# Reading an antibody interface with a DUF551 domain-containing protein

The target is a DUF551 domain-containing protein from Enterobacteriaceae.

Target sequence: MGWIKRSDHEPKHNQAVIVSDGTDVGVWRFRGFWPDHNGNGCSNQNSATELLREVSHWMPLPEPPTE

Starting antibody Fv, numbered sequentially along each chain: VH: QVQLLESGAELARPGASVKLSCKASGYTFRLYKMQWVRQRPGQGLEWIGAILPIIGRIRYSQKFKGKATLTADTSSSTASMQLSSLASEDSAVYYCARLDASEAYWGQGTSVTVSS VL: DIQMTQSPSSLSASLGGKVTITCKANQDNGKRVAWYQHKPGKGPRLLIYYASNLASGISSRFSGSGSGRDYSFSISNLEPEDAATYYCLQSYGGLKTFGGGTKLEIK

A model of the two together, with the target as the first chain:
């Protein structure tokens, strides 16, 4: 399991990451804040962020294939 | 500009399978979920399932488990849906779509006709 | 699993009037409801997201509201171009479900 709790540490600024709220997953570009239950981040044009409730975990994007 | 180009119309016999494709352009394909939706004649829209290509995460509507199989090929920016064990009730127009939180983009639809 | 009950199924209204369409989810989805317009020969168009937010480029004649299980969508100052079928879409846990649709006819 490669998930990181958002409370343990944050991604770098502008890092695209995979996010989860425990029931669904999406892609989010971290700019100092997470999607929340009030719809913050719903209009993020650079992410495939779904309508997640409250992000609890994230992980780095997989590295591009080398071969 | 985001474009979703679907494969051409399919005519199939009952019991056969077909594979529909959706070629994406104008965005980074692997980062966005691809959704599949159908509309039977005279009926409303039905959500079939979604795939997130970067991690291969797939979700299906319960109705379409065992009927639909979703795949994605990031090297060709193409999402595909295989429909198996076709029956007359599977005759419909099938759409691929991005149904993001604040934006939506739809393919032109692929007609599937199942006849004996 | 997740279900969305939309009413009415059809509706006829006059130019310049106002209509309201409702959708009820079978569980609290936390405002994860969108509204789409679908015209024959065209792909569906997103109007409202997150229950009440106007999508980019969409007229403020369209509005949405609701929370919990109960959601409403309204069109004011009806124009001939508003004749279409309208759908709510619920999203929950990576699943999506459309309402049954409302066919709007403009007199």

All structures and binding outcomes here are computed predictions, not measurements.

## CDR-H3 and the VL loops

Imagine changing VH serine 102 to threonine and VH glutamate 103 to tyrosine. How would affinity compare with the parent, the best design so far?

Predicted affinity is roughly unchanged, so the starting design remains the parent. The old side chains packed against target Ser43 and hydrogen-bonded to target Gln45, while the new ones only graze that loop. Those original contacts therefore seem dispensable.

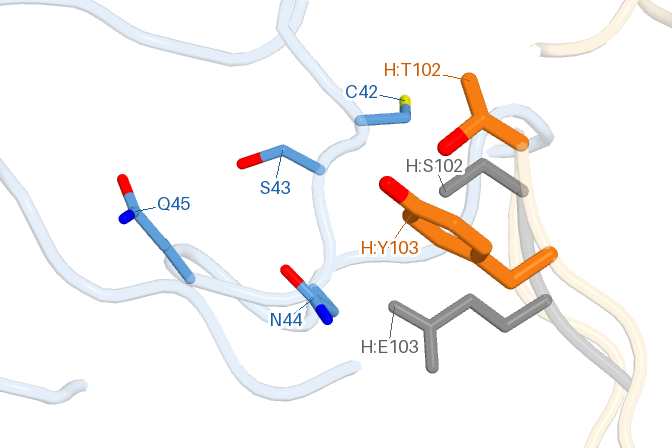
VH serine 102 to threonine and glutamate 103 to tyrosine beside target Cys42 through Gln45, with old side chains gray, new ones orange and target residues blue. Only one of the repeated predictions is pictured each time, with dashes for its possible hydrogen bonds; a bond that most other predictions lack is treated as absent in the text.

How do VL aspartate 28 to tryptophan and VL tyrosine 50 to histidine affect recognition?

Predicted recognition suffers badly, and no reliable pose emerges. VL Asp28 scarcely reached the target, whereas VL Tyr50 hydrogen-bonded to the backbone of target His37 and lay against target Asn38 and Leu51. Losing the tyrosine is a plausible cause, but the bulky tryptophan could also matter.

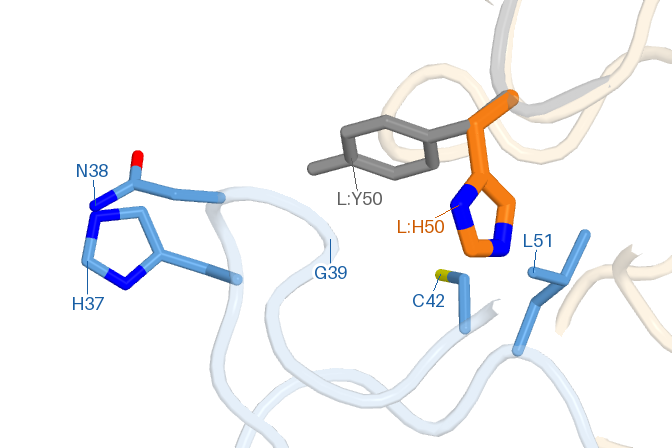
VL tyrosine 50 to histidine, overlaid on the parent's pose near target His37, Asn38 and Leu51.

What is the binding verdict on VL glycine 94 to tyrosine?

Unfavorable: predicted binding is far weaker, with no dependable pose. The glycine's backbone hydrogen-bonded to target Asp24. Glycine permits tight turns and takes little room, so the loop, as arranged in this parent, may struggle to accommodate a ring.

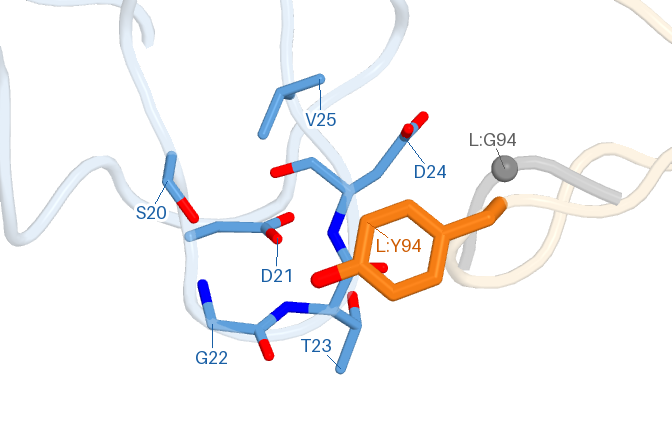
VL glycine 94 to tyrosine, overlaid on the parent's pose near target Thr23, Asp24 and Val25.

A mutant combines VH tyrosine 32 to alanine, alanine 101 to glycine and serine 102 to alanine with VL glycine 94 to tyrosine. True or false: it binds about as well as the parent?

False; it is predicted to bind far worse and cannot be placed with confidence. The VH substitutions trim side chains that met target Cys42, Ser43, Gln45, Ser47, Ala48 and Leu51. Their cost is unclear, since VL Tyr94 alone already damages this parent.

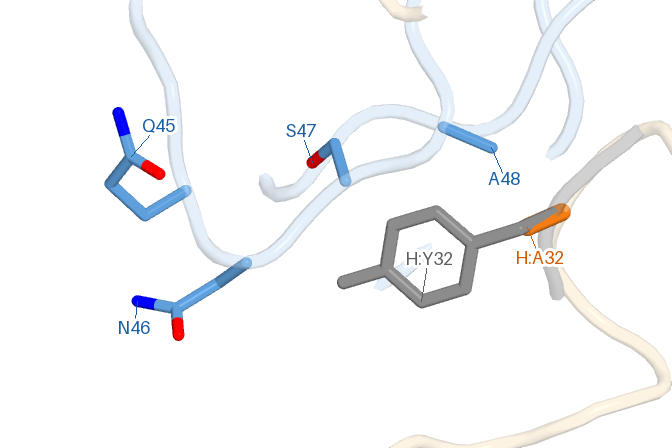
VH tyrosine 32 to alanine, overlaid on the parent's pose near target Gln45 through Ala48.

How would affinity compare after VH alanine 101 to proline and VL serine 91 to lysine?

Predicted affinity is higher, and this mutant becomes the parent. VH Pro101 keeps alanine's contacts with target Cys42 and Leu51 and adds target Thr49 and Glu50. VL Lys91, replacing a serine with no steady contact, forms salt bridges to target Asp24 and Glu50, although VH Arg57 loses its bridge to that aspartate. Both fuller packing and charge pairing plausibly help.

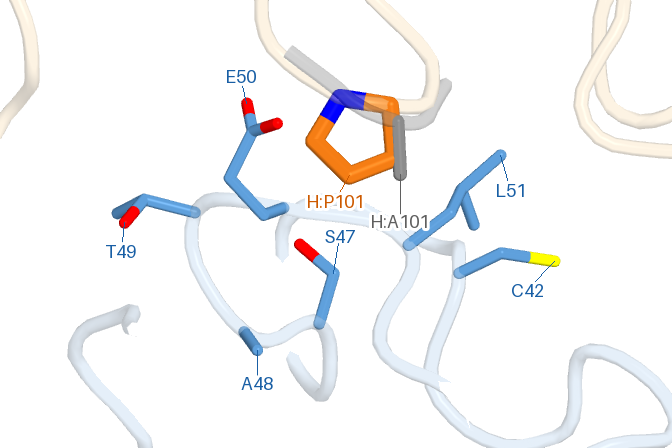
VH alanine 101 to proline beside target Cys42, Thr49, Glu50 and Leu51.

What happens to recognition with VH glycine 56 to asparagine, proline 101 to alanine and glutamate 103 to aspartate, plus VL lysine 91 to serine?

Modelled recognition suffers. Both salt bridges from VL Lys91 vanish, and VH Ala101 packs only against target Glu50. VH Asp103 hydrogen-bonds to target Ser43 instead of Asn44, while VH Asn56 makes no lasting contact. Undoing the previous pair is the likeliest explanation.

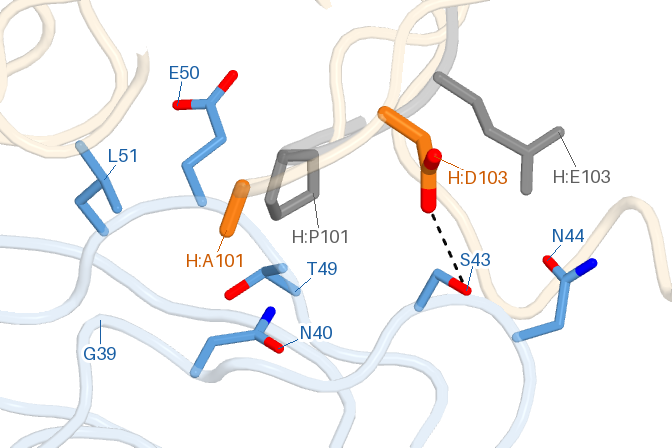
VH proline 101 to alanine and glutamate 103 to aspartate near target Ser43, Asn44 and Glu50.

What is the verdict on VH leucine 31 to proline, proline 101 to isoleucine and tyrosine 105 to tryptophan, with VL tyrosine 92 to arginine?

Unfavorable: computed binding is much weaker, and the pose is uncertain. VH Leu31 rested on target Val27 and Leu61, and VH Pro101 on target Cys42 and Thr49 through Leu51; the other two positions had little or no contact. Disturbing two packing sites may explain the loss.

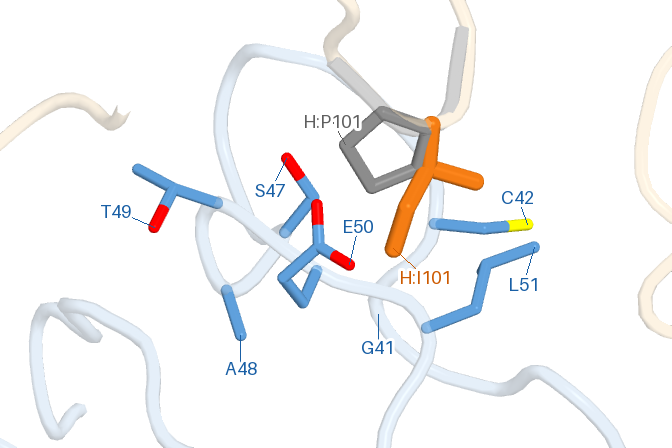
VH proline 101 to isoleucine, overlaid on the parent's pose near target Cys42 and Thr49 through Leu51.

## CDR-H2 and the surrounding loops

True or false: VH arginine 57 to tyrosine leaves binding about the same?

False; the mutant is predicted to bind better and becomes the parent. Arginine hydrogen-bonded to the backbone of target Thr23. Tyrosine keeps the packing against target Asp24 and Val25 and hydrogen-bonds to both, reaching the valine through its backbone. A rigid ring with a polar tip seems well suited to this mixed acidic and nonpolar patch.

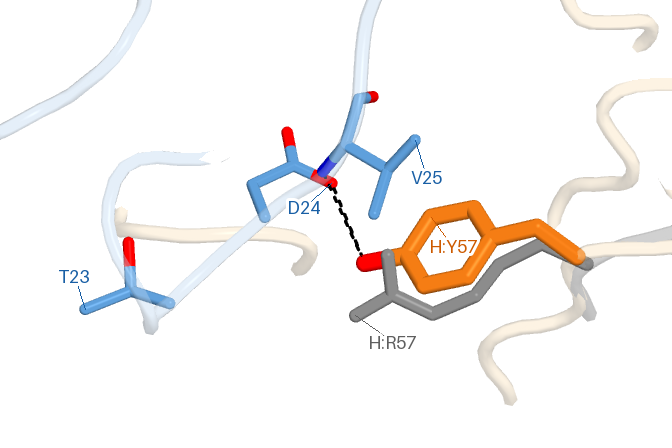
VH arginine 57 to tyrosine beside target Thr23, Asp24 and Val25.

Imagine VH isoleucine 54 to valine and aspartate 100 to glycine, with VL tyrosine 50 to histidine and lysine 91 to arginine. How would affinity compare?

Expected affinity is comparable, so the parent stays. VH Val54 still covers target Leu61 and Pro62, and VL His50 hydrogen-bonds to the backbone of target Gly39 instead of Asn38. VL Arg91 pairs with target Glu50 rather than Asp24, which VH Arg59 picks up. These exchanges may balance out.

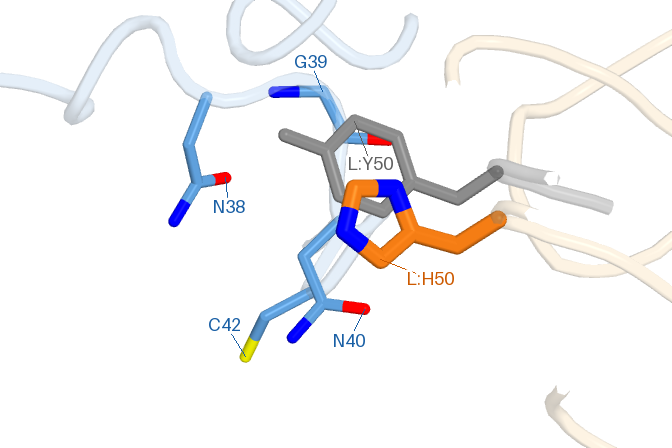
VL tyrosine 50 to histidine beside target Asn38, Gly39, Asn40 and Cys42.

How does VH leucine 52 to tyrosine affect recognition?

Predicted recognition suffers greatly. Leucine leaned on target Val27; tyrosine spreads across target Val25 through Val27 and adds a backbone hydrogen bond. Elsewhere, VH Ile55 loses target Pro62, and VL Lys91 loses its bond to the backbone of target Glu50. The ring may displace its neighbors, but the contacts do not explain so large a drop.

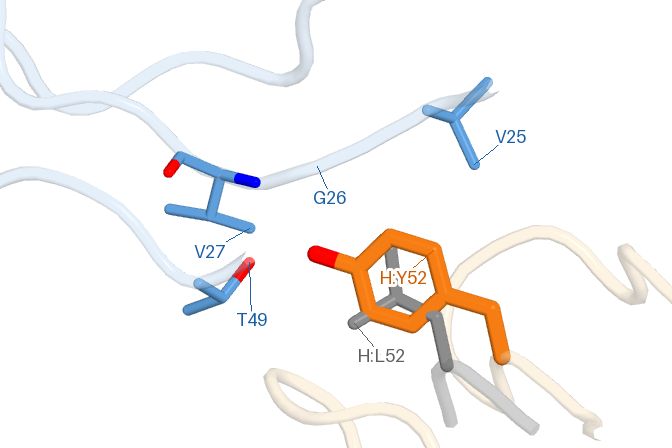
VH leucine 52 to tyrosine beside target Val25, Gly26 and Val27.

What is the verdict on VH arginine 30 to lysine and tyrosine 57 to methionine?

Unfavorable: predicted binding is far weaker. Methionine still meets target Val25 but makes neither of tyrosine's hydrogen bonds, and VH Ile55 loses target Ile18 and Pro62. VH Arg30 hardly touched the target, making the methionine the stronger suspect.

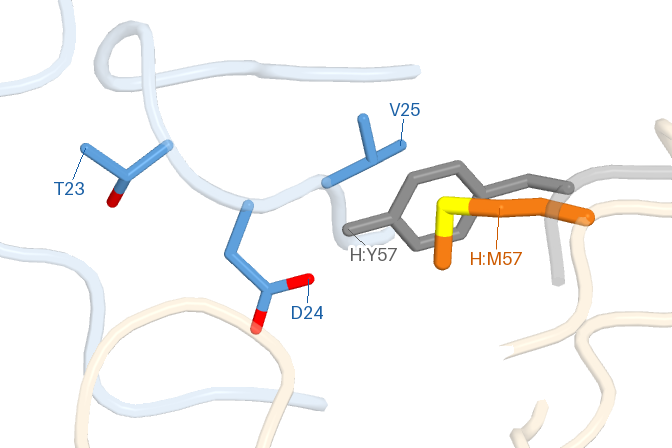
VH tyrosine 57 to methionine beside target Thr23, Asp24 and Val25.

True or false: a mutant with VH leucine 52 to tryptophan and arginine 59 to tyrosine, plus VL arginine 32 to serine and tyrosine 49 to leucine, matches the parent?

False; modelled binding is far worse, without a trustworthy pose. The two arginines had hydrogen-bonded to the target backbone at Thr23, His37 and Leu51. Their removal could contribute, as could another large ring at VH position 52.

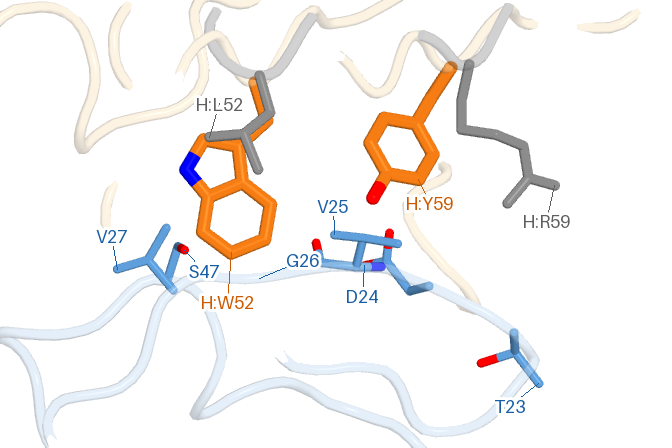
VH leucine 52 to tryptophan and arginine 59 to tyrosine, overlaid on the parent's pose near target Thr23 through Val27.

How would affinity compare after VH tyrosine 32 to glutamine and tyrosine 57 to lysine?

Predicted affinity is much lower. VH position 32 only brushes target Gln45 either way. VH Lys57 lies against target Val25 but loses the hydrogen bonds and forms no salt bridge with target Asp24. Opposite charge alone seems a poor replacement for a well-placed hydroxyl.

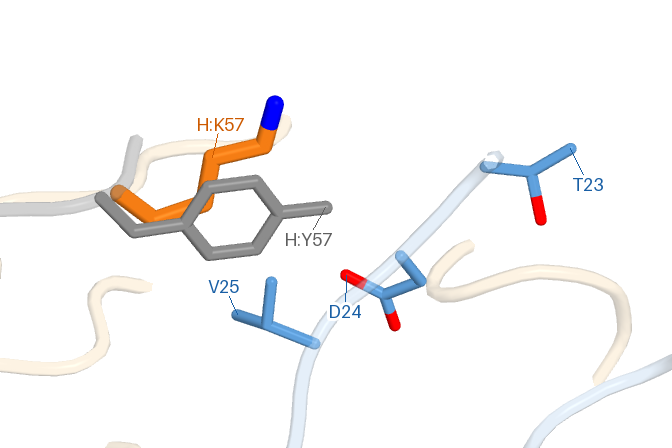
VH tyrosine 57 to lysine beside target Thr23, Asp24 and Val25.

## Around target Asp24 and Thr49 to Arg53

How does recognition respond to VL asparagine 29 to aspartate, glycine 30 to leucine, glycine 93 to aspartate and glycine 94 to tyrosine?

Predicted recognition improves, and all four substitutions enter the parent. Side chains now pack where glycines offered none: VL Leu30 against target Arg53, VL Asp93 against target Thr23, and VL Tyr94 against target Asp24. VL Asp29 has no steady contact. The same tyrosine was harmful in the starting design, so its effect apparently depends on its surroundings, and no single substitution can take the credit.

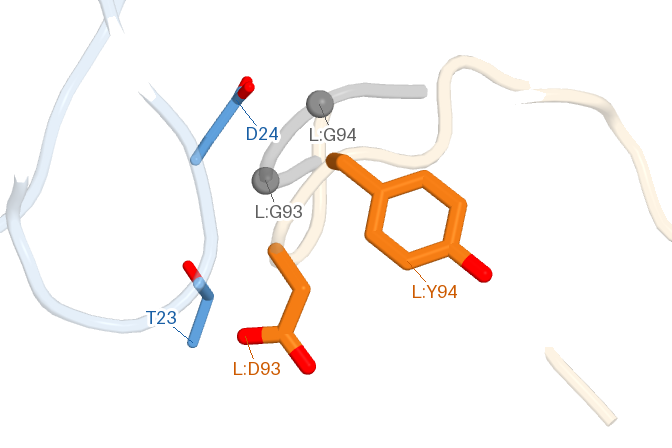
VL glycine 93 to aspartate and glycine 94 to tyrosine beside target Thr23 and Asp24.

What is the verdict on VH aspartate 100 to glutamate and VL tyrosine 49 to glutamate?

Unfavorable: expected binding is far weaker. Both positions only skim the target before and after, so direct contacts explain little. However, VH Lys33 loses its salt bridge to target Glu50 and VH Leu31 leaves target Leu61, suggesting an indirect disturbance, perhaps from the added negative charge.

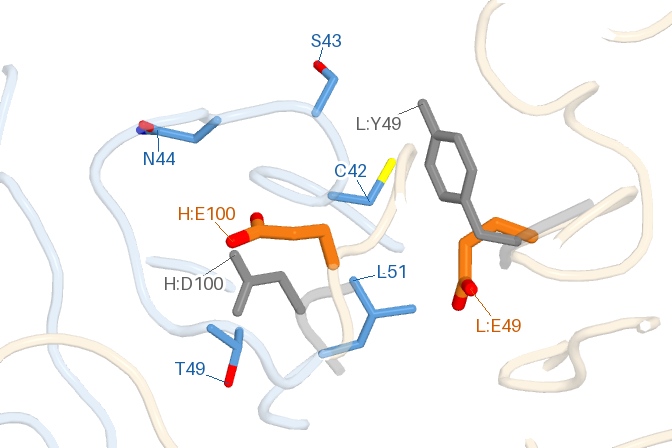
VL tyrosine 49 to glutamate and VH aspartate 100 to glutamate near target Cys42, Thr49 and Leu51.

True or false: VL arginine 32 to threonine with VL lysine 91 to tyrosine leaves binding about equal?

False; predicted binding is far worse. Both new residues touch target Leu51, but the salt bridge to target Asp24 is gone, as are hydrogen bonds to the target backbone at Asp36, Leu51 and Leu52. Packing alone apparently cannot replace these long, positively charged donors.

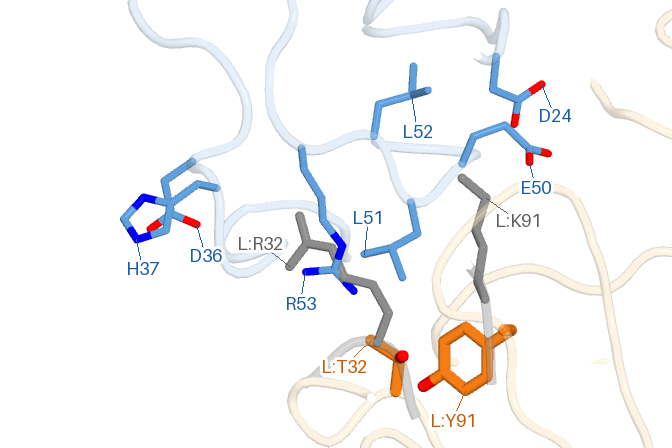
VL arginine 32 to threonine and lysine 91 to tyrosine near target Asp24, Asp36, Leu51 and Leu52.

Imagine changing only VH tyrosine 57 to leucine. How would affinity compare?

Computed affinity is lower. Leucine preserves packing against target Val25 but cannot hydrogen-bond to target Asp24. This single substitution supports what methionine and lysine suggested: covering the valine is only part of tyrosine's contribution.

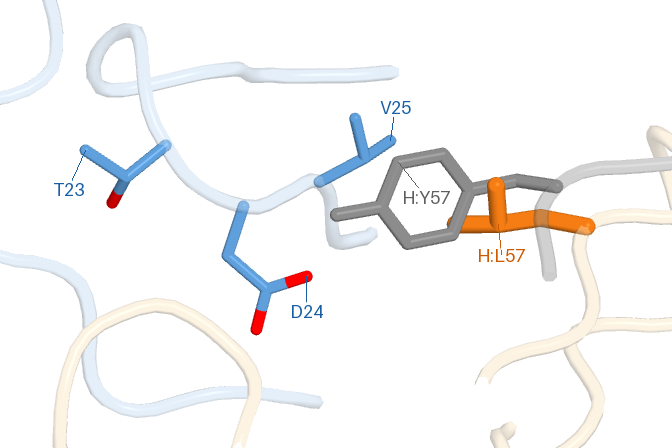
VH tyrosine 57 to leucine beside target Thr23, Asp24 and Val25.

What happens to recognition with VH isoleucine 54 to valine and proline 101 to serine, plus VL leucine 30 to alanine and arginine 32 to tyrosine?

Predicted recognition suffers. VH Val54 loses target Leu61, VH Ser101 loses target Ala48 and Thr49, and VL Ala30 scarcely reaches target Arg53. The serine and VL Tyr32 find new backbone hydrogen bonds, to target Cys42 and Arg53 respectively, but these seemingly do not offset the losses.

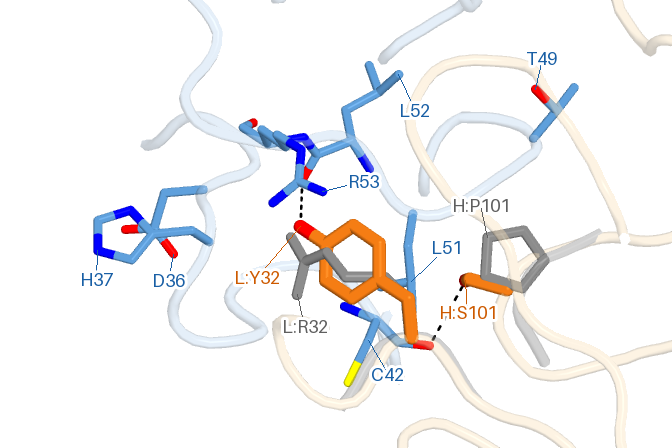
VH proline 101 to serine and VL arginine 32 to tyrosine near target Cys42, Thr49 and Leu51 through Arg53.

## The whole interface

The best design carries VH Tyr57 and Pro101 with VL Asp29, Leu30, Lys91, Asp93 and Tyr94. It is predicted to bind far better than the start, with a confidently modelled interface.

Its sequence: VH: QVQLLESGAELARPGASVKLSCKASGYTFRLYKMQWVRQRPGQGLEWIGAILPIIGYIRYSQKFKGKATLTADTSSSTASMQLSSLASEDSAVYYCARLDPSEAYWGQGTSVTVSS VL: DIQMTQSPSSLSASLGGKVTITCKANQDDLKRVAWYQHKPGKGPRLLIYYASNLASGISSRFSGSGSGRDYSFSISNLEPEDAATYYCLQKYDYLKTFGGGTKLEIK

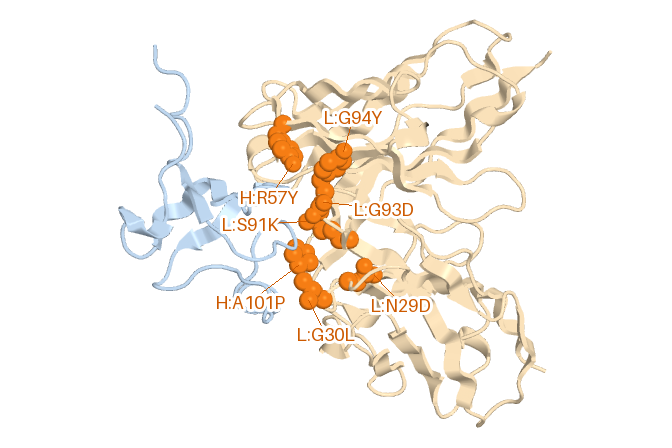
The final complex, with the target pale blue, the binder pale orange and side chains that differ from the start as orange spheres.

The predictions favor positive side chains placed to pair with target Asp24 and Glu50, supplied by VH Lys33, VL Lys91 and VL Lys96. Beside them, VH position 57 does best with tyrosine, which both packs and hydrogen-bonds. VL Arg32 and Tyr50 provide hydrogen bonds to the backbone of the target's loops.

They also favor close packing around that charged center: compact VH Pro101 against target Ala48 through Leu51, aliphatic VH Leu31, Ile54 and Ile55 over the patch of target Ile18, Leu61 and Pro62, and VL Leu30 against target Arg53. VL Asp93 and Tyr94 are supported only in the combination that introduced them.

The predictions argue against large aromatics at VH position 52, replacing VH Tyr57, removing the positive charges at VL positions 32 and 91 together, and combining glutamates at VH position 100 and VL position 49.